Q: What surface of the target does this nanobody cover?

A: The target is a DUF4325 domain-containing protein from Rhodobacterales, and the binder covers a mostly helical face, along with the opening strand and a nearby loop. Every structure and outcome here is computed, and none is measured.

Q: These are the sequences, each numbered sequentially, without an antibody numbering scheme.

Target: MLTIDLSKLTRHKVTMLTGHPRGLEARTMYALDAIDGADETAVIVAPVELDTITPSFVQGFLAASLRHLGEENLRRKYDVSHLPSFLQEDFETGLQRLLLHLRAKNKVVH

Starting binder: QVQLQESGGGLVQAGSSLRLACAATGSTFNIIAMGWYRQAPGKQRGMVAIINSDGYTIYADSVKGRFTISRDNAKNTVYLQMNSLKPEDTATYYCHALKLKDPSYPEDTTQYWGQGTQVTVSS

Computed backbone of the complex, before any changes:
Amino acid sequence: MLTIDLSKLTRHKVTMLTGHPRGLEARTMYALDAIDGADETAVIVAPVELDTITPSFVQGFLAASLRHLGEENLRRKYDVSHLPSFLQEDFETGLQRLLLHLRAKNKVVH
Amino acid sequence: QVQLQESGGGLVQAGSSLRLACAATGSTFNIIAMGWYRQAPGKQRGMVAIINSDGYTIYADSVKGRFTISRDNAKNTVYLQMNSLKPEDTATYYCHALKLKDPSYPEDTTQYWGQGTQVTVSS
Repeated sequence: MLTIDLSKLTRHKVTMLTGHPRGLEARTMYALDAIDGADETAVIVAPVELDTITPSFVQGFLAASLRHLGEENLRRKYDVSHLPSFLQEDFETGLQRLLLHLRAKNKVVH
Repeated sequence: QVQLQESGGGLVQAGSSLRLACAATGSTFNIIAMGWYRQAPGKQRGMVAIINSDGYTIYADSVKGRFTISRDNAKNTVYLQMNSLKPEDTATYYCHALKLKDPSYPEDTTQYWGQGTQVTVSS
């Protein structure tokens, strides 16, 4: 089991994680491509000051993992259950937005 | 092209220490993370530790508190200090690197692997 500590992004100063480019930067910081290929699951933990994670951040952070793993394996890989419920809802909202986008592309990809 | 060369493996008694090194050569410009994996015979390859270019580290729970990953950016070399070794740490240890294919598309990476170095811990 691995731990992804979001406090490395907030540095005890930022209350919101937002933006697709910042999601991509976070993805490279935590080397999520390596984690996607590993057997281990990753527990996401957050600092007390974090109150919001936007869908655009989730898109930058997890879109590649959704492509690598699919929905079921992504949900098993990245354990958000230790987050406060409002951050769990933020991740779920972002993931639902990604899944809607993937569904639209599946009609085009044959 | 990136080449990874491991060194430092060997046979040791339980409770001993070893230090592995992995040097990266070739087109190392866009390496964003390096790390160590291990594989025992008949097992899947498991992650041990990763370090990114900023020095952020991630460890598997099975090695936390015993193993330390570090990086010398000037030498493009990573080290794994393995303390309090146990027989269950016996494996081939592989160096691993993540490299961006294109800096403009940071969600696309290429992975590189070393040849492996054997670590054997006897009781």

One variant combines A33P and Y59L. The binder's Ala33, in CDR1, grazes target Ala31, and its Tyr59, in CDR2, grazes target Met1 and Leu2. Is the complex more or less stable?

A: Far less stable, by prediction, with no reliable pose. Such light contacts don't explain the loss, and this pair cannot show which replacement is responsible.

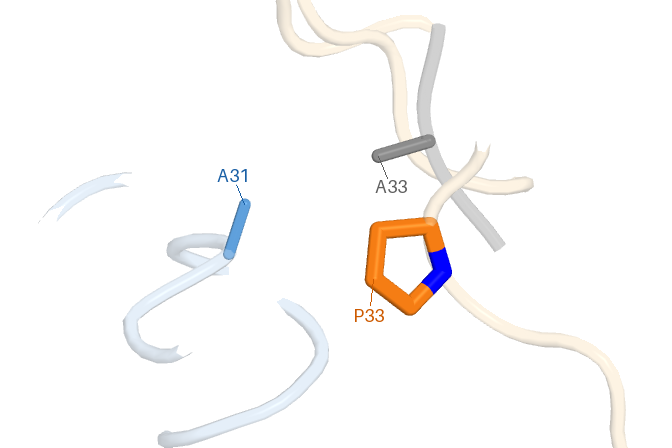
A33P beside target Ala31, with the old side chain gray, the new one orange and target residues blue. In every panel, a dashed line is a polar contact in that particular model; the text counts only contacts that most of the models share.

Q: The binder's Tyr56, in CDR2, rests against target Lys8, Met29 and Tyr30. Weaker or stronger with Y56P?

A: Predicted binding is much weaker, and the binder finds no convincing position. Proline probably cannot cover the patch that the broad aromatic ring does.

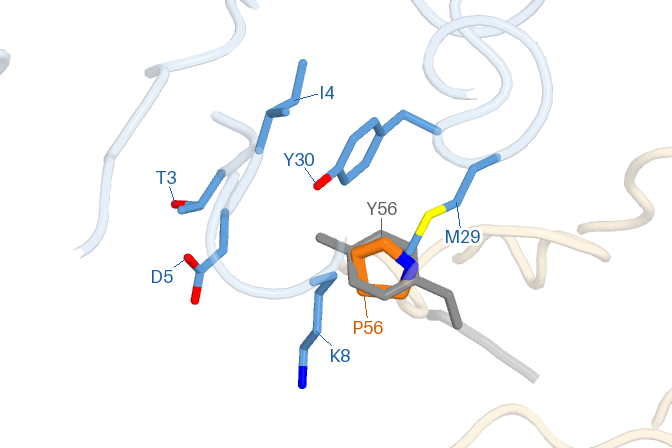
Y56P overlaid on the earlier pose, near target Lys8, Met29 and Tyr30.

Q: The binder's Gln111, in CDR3, only brushes target Asp33. Does Q111K improve or spoil binding?

A: It is predicted to spoil it badly, leaving no trustworthy pose. Lysine might seem a good partner for aspartate, and the contacts don't explain this result.

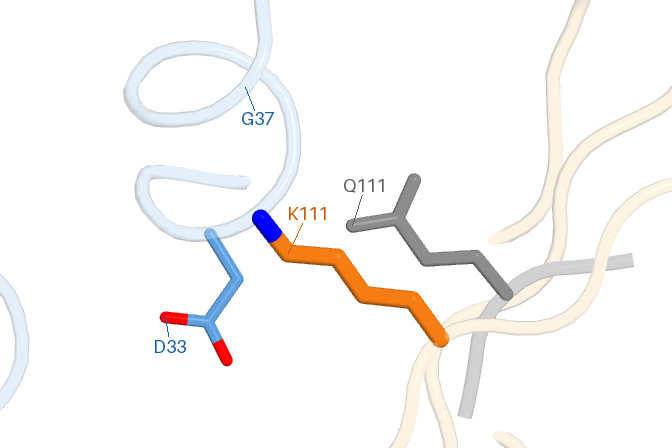
Q111K near target Asp33 and Gly37.

Q: What happens to stability with F29S and N52L? The binder's Phe29, in CDR1, has no lasting target contact, while its Asn52, in CDR2, hydrogen-bonds to the backbone of target Met29.

A: Predicted stability falls sharply, and the pose is uncertain. Leucine's side chain cannot make that bond, though losing Phe29 could also unsettle CDR1.

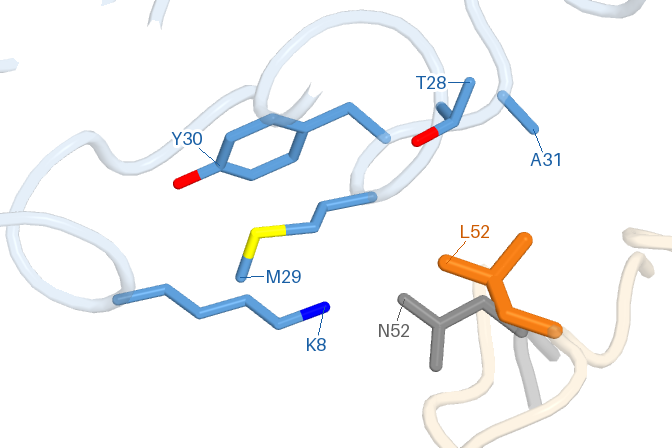
N52L near target Met29, Tyr30 and Ala31.

Q: The binder's Ile32, in CDR1, leans on target Thr28, and its Tyr59 skims target Met1 and Leu2. Weaker or stronger with I32F and Y59D?

A: Much weaker in the prediction, with no dependable placement. Phenylalanine may be too bulky or the new charge unwelcome; the effects cannot be separated.

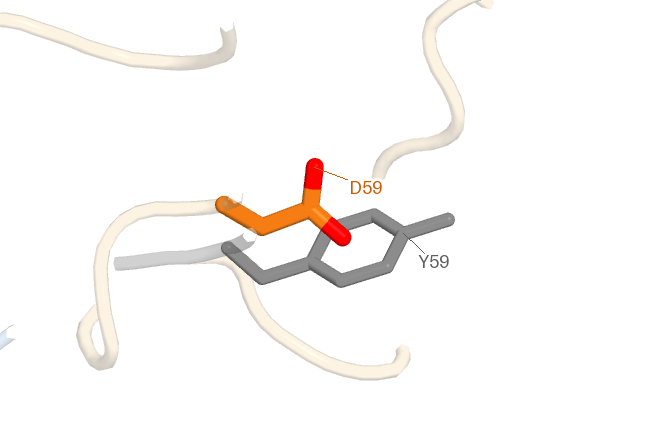
Y59D, with no target residue close enough to draw.

Q: Does N52L alone, replacing the binder's link to the target's Met29 backbone, help or harm?

A: It does great harm to predicted binding, and no clear pose emerges. This replacement is enough without F29S. Leucine is close to asparagine in size, so the missing polar amide is the likely cause.

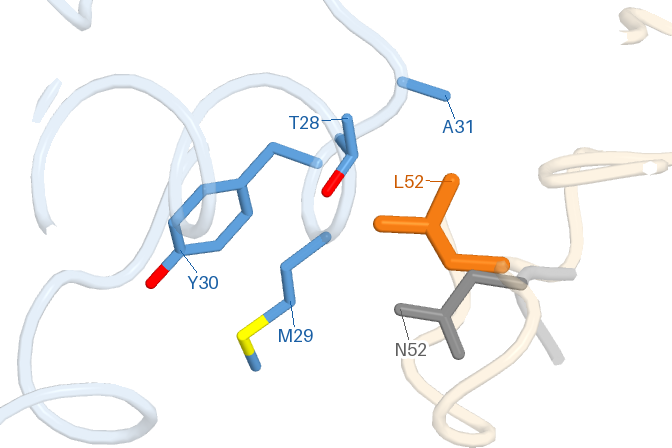
N52L overlaid on the earlier pose, near target Thr28, Met29 and Tyr30.

Q: N52R changes that same hydrogen-bonding residue, and K101L comes with it, at a CDR3 lysine with no regular target contact. More stable or less?

A: The modelled complex is far less stable and has no settled arrangement. Arginine can donate hydrogen bonds but may be too long here, although K101L could contribute.

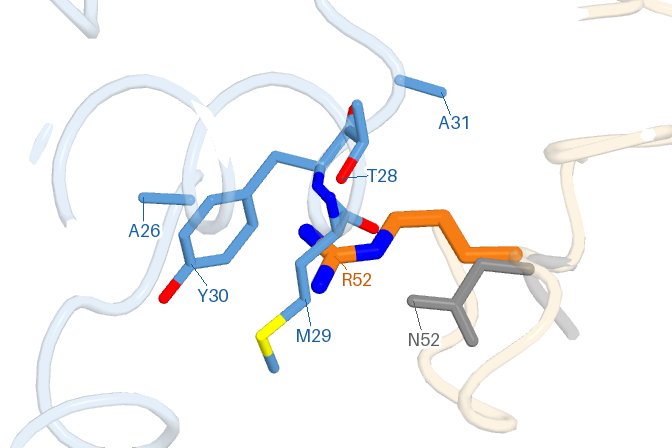
N52R overlaid on the earlier pose, near target Thr28, Met29 and Tyr30.

Q: Weaker or stronger with Y56S, at the ring lying against target Lys8, Met29 and Tyr30?

A: Much weaker, as computed, without a credible pose. Serine keeps a hydroxyl and has none of proline's backbone restriction, which suggests that the ring itself matters.

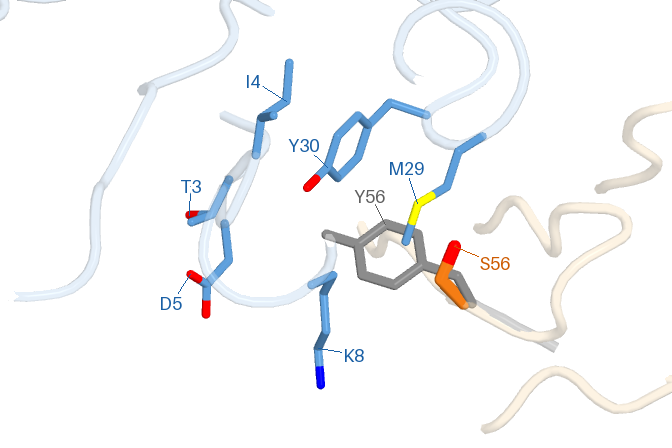
Y56S overlaid on the earlier pose, near target Lys8, Met29 and Tyr30.

Q: Beside Tyr56, the binder's Ile58 sits against target Leu2 and Tyr30. Do Y56V and I58S together improve or spoil binding?

A: They are expected to spoil it severely, and the binder cannot be placed reliably. Both shrink side chains around target Tyr30, plausibly stripping away hydrophobic packing, but their shares are unknown.

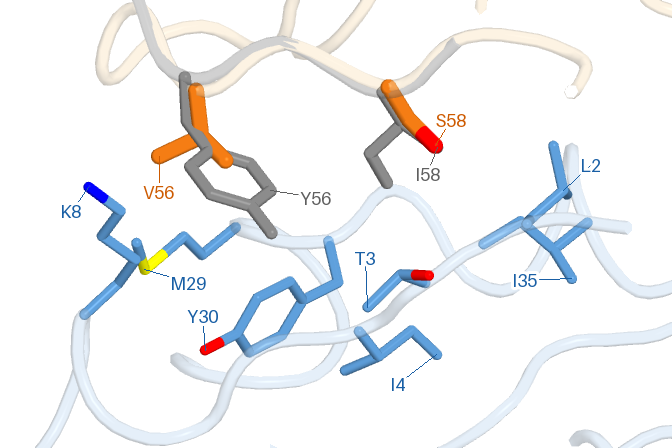
Y56V and I58S overlaid on the earlier pose, near target Leu2, Lys8, Met29 and Tyr30.

Q: How stable is the complex with N52L and Y105S? The binder's Asn52 bonds to target Met29, while its Tyr105, in CDR3, makes no consistent contact.

A: It is predicted to be far less stable, with the pose unresolved. N52L does that alone, so all this shows about Y105S is that it offers no rescue.

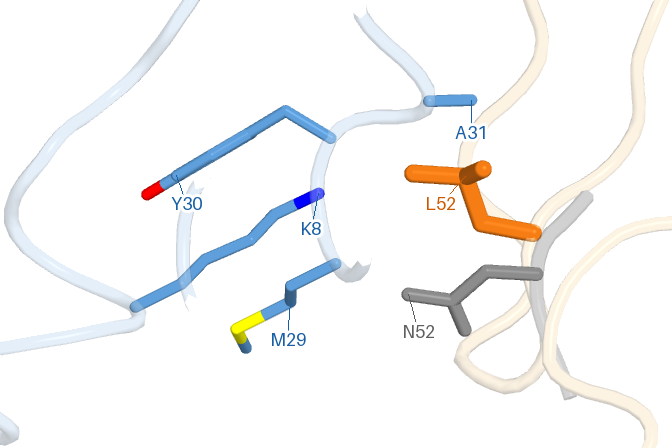
N52L near target Lys8, Met29 and Tyr30.

Q: Weaker or stronger with only A33P, at the binder's light contact with target Ala31?

A: Much weaker by prediction, with no secure placement. Proline restricts the backbone and removes its amide hydrogen, so it may distort the end of CDR1. That could also account for the result with Y59L.

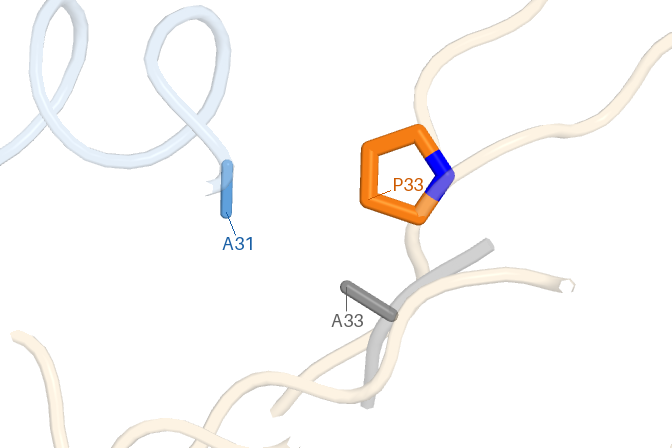
A33P beside target Ala31.

Q: The binder's Pro106, in CDR3, touches target Leu24. Does P106L improve or spoil binding?

A: It seems to do neither in the prediction. Leucine keeps that contact and also reaches target Glu25 and Thr28, apparently to little benefit. The starting sequence remains the best design so far.

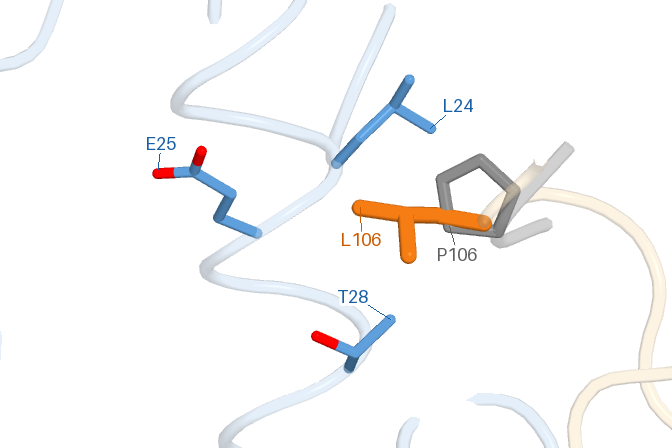
P106L with target Leu24, Glu25 and Thr28.

Q: Y59S replaces the tyrosine skimming target Met1 and Leu2, and H96I replaces a CDR3 histidine resting on target Ala34. Is the complex more or less stable?

A: More stable, by prediction, and both replacements carry forward in the best design so far. Ser59 still only grazes its neighbours, and Ile96 has no persistent target contact. Elsewhere, the binder's Asp108 gains a salt bridge to target Arg67, despite nearing the like-charged target Asp33, and its Thr109 gains a backbone hydrogen bond to that aspartate. CDR3 may be settling differently, but neither replacement can be credited alone.

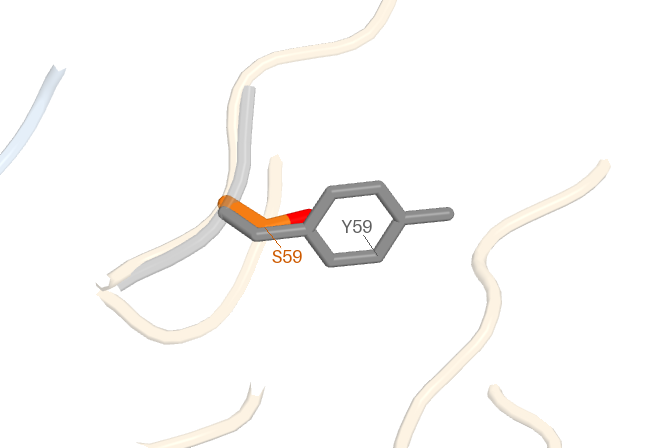
Y59S, with no target residue near enough to show.

Q: In that design, the binder's Tyr105 brushes target His20 and Leu24, while its Thr109 presses against target Asp33 and hydrogen-bonds to it through both side chain and backbone. Weaker or stronger with Y105L and T109D?

A: Predicted binding is much weaker, and no firm pose remains. An aspartate facing target Asp33 would probably be repelled, though Y105L may contribute.

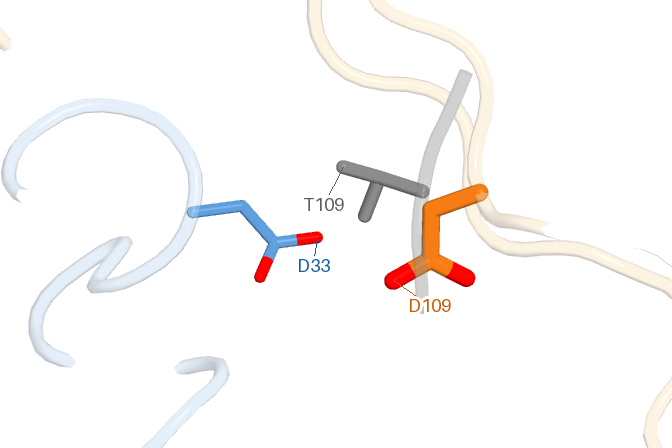
T109D overlaid on the earlier pose, beside target Asp33.

Q: In the best design so far, Tyr56 lies against target Lys8 and Tyr30, and Gln111 hydrogen-bonds to the backbone of target Asp33. Do Y56V and Q111F help or harm?

A: They harm predicted binding greatly. Val56 touches target Met29 instead, Phe111 meets target Ala34, and the binder's Thr57 gains a backbone hydrogen bond to target Lys8. These apparently fail to make up for the lost ring and glutamine bond.

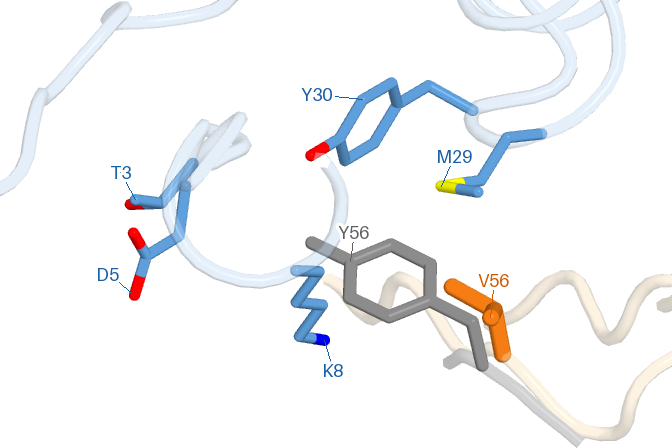
Y56V near target Lys8, Met29 and Tyr30.

Q: More or less stable with just Q111F, at the glutamine bonded to the target's Asp33 backbone?

A: Less stable in the model. Phenylalanine lies against target Asp33 and Ala34 but cannot supply the hydrogen bond, which likely explains the loss. The drop is smaller than with the pair, suggesting Y56V has its own cost.

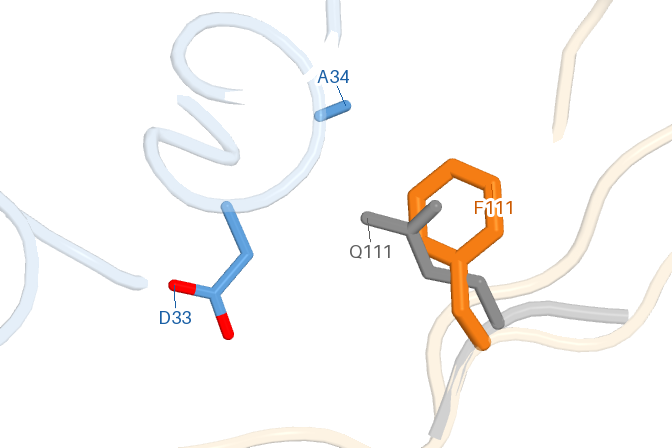
Q111F with target Asp33 and Ala34.

Q: Weaker or stronger with T109S, at the threonine that packs against target Asp33 and hydrogen-bonds to it?

A: Stronger, as predicted, so it is kept. Serine retains both hydrogen bonds while giving up the packing, and the binder's framework Tyr37 gains contact with target Gly37. The hydroxyl seems to be the useful part, and dropping the methyl may allow a closer fit.

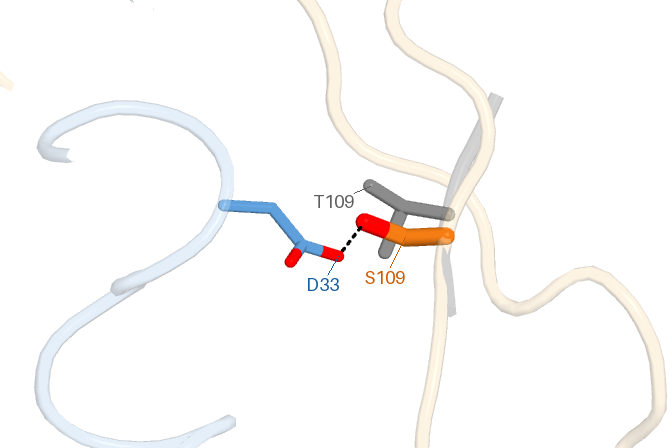
T109S beside target Asp33.

Q: Which design is best overall?

A: The one carrying Y59S, H96I and T109S. It is predicted to bind better than the start, with moderate confidence in its interface.

Final binder: QVQLQESGGGLVQAGSSLRLACAATGSTFNIIAMGWYRQAPGKQRGMVAIINSDGYTISADSVKGRFTISRDNAKNTVYLQMNSLKPEDTATYYCIALKLKDPSYPEDSTQYWGQGTQVTVSS

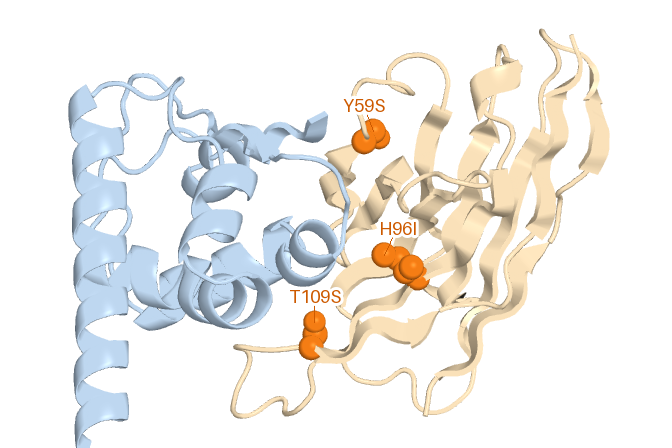
The whole final complex, with the target pale blue, the binder pale orange and side chains that differ from the start as orange spheres.

Q: What does this target want from a binder?

A: In CDR2, the predictions favor a compact polar Asn52 for the target's Met29 backbone and an aromatic Tyr56 against target Lys8, Met29 and Tyr30, with hydrophobic Ile58 alongside. In CDR3, they favor a small hydroxyl at 109 and glutamine at 111, near target Asp33. Ser59 and Ile96 are supported only as a pair, while position 106 accepts proline or leucine.

The modelled interface also relies on residues that no variant changes. The binder's Glu107 and Asp108 form salt bridges with target Arg67, and its Leu98 and framework Tyr37 and Met47 gather around target Ala34.

The predictions argue against proline at binder position 33, leucine at 52, small residues at 56, and lysine or phenylalanine at 111. Arginine at 52 and aspartate at 109 also look unfavorable, though each appears only alongside another replacement.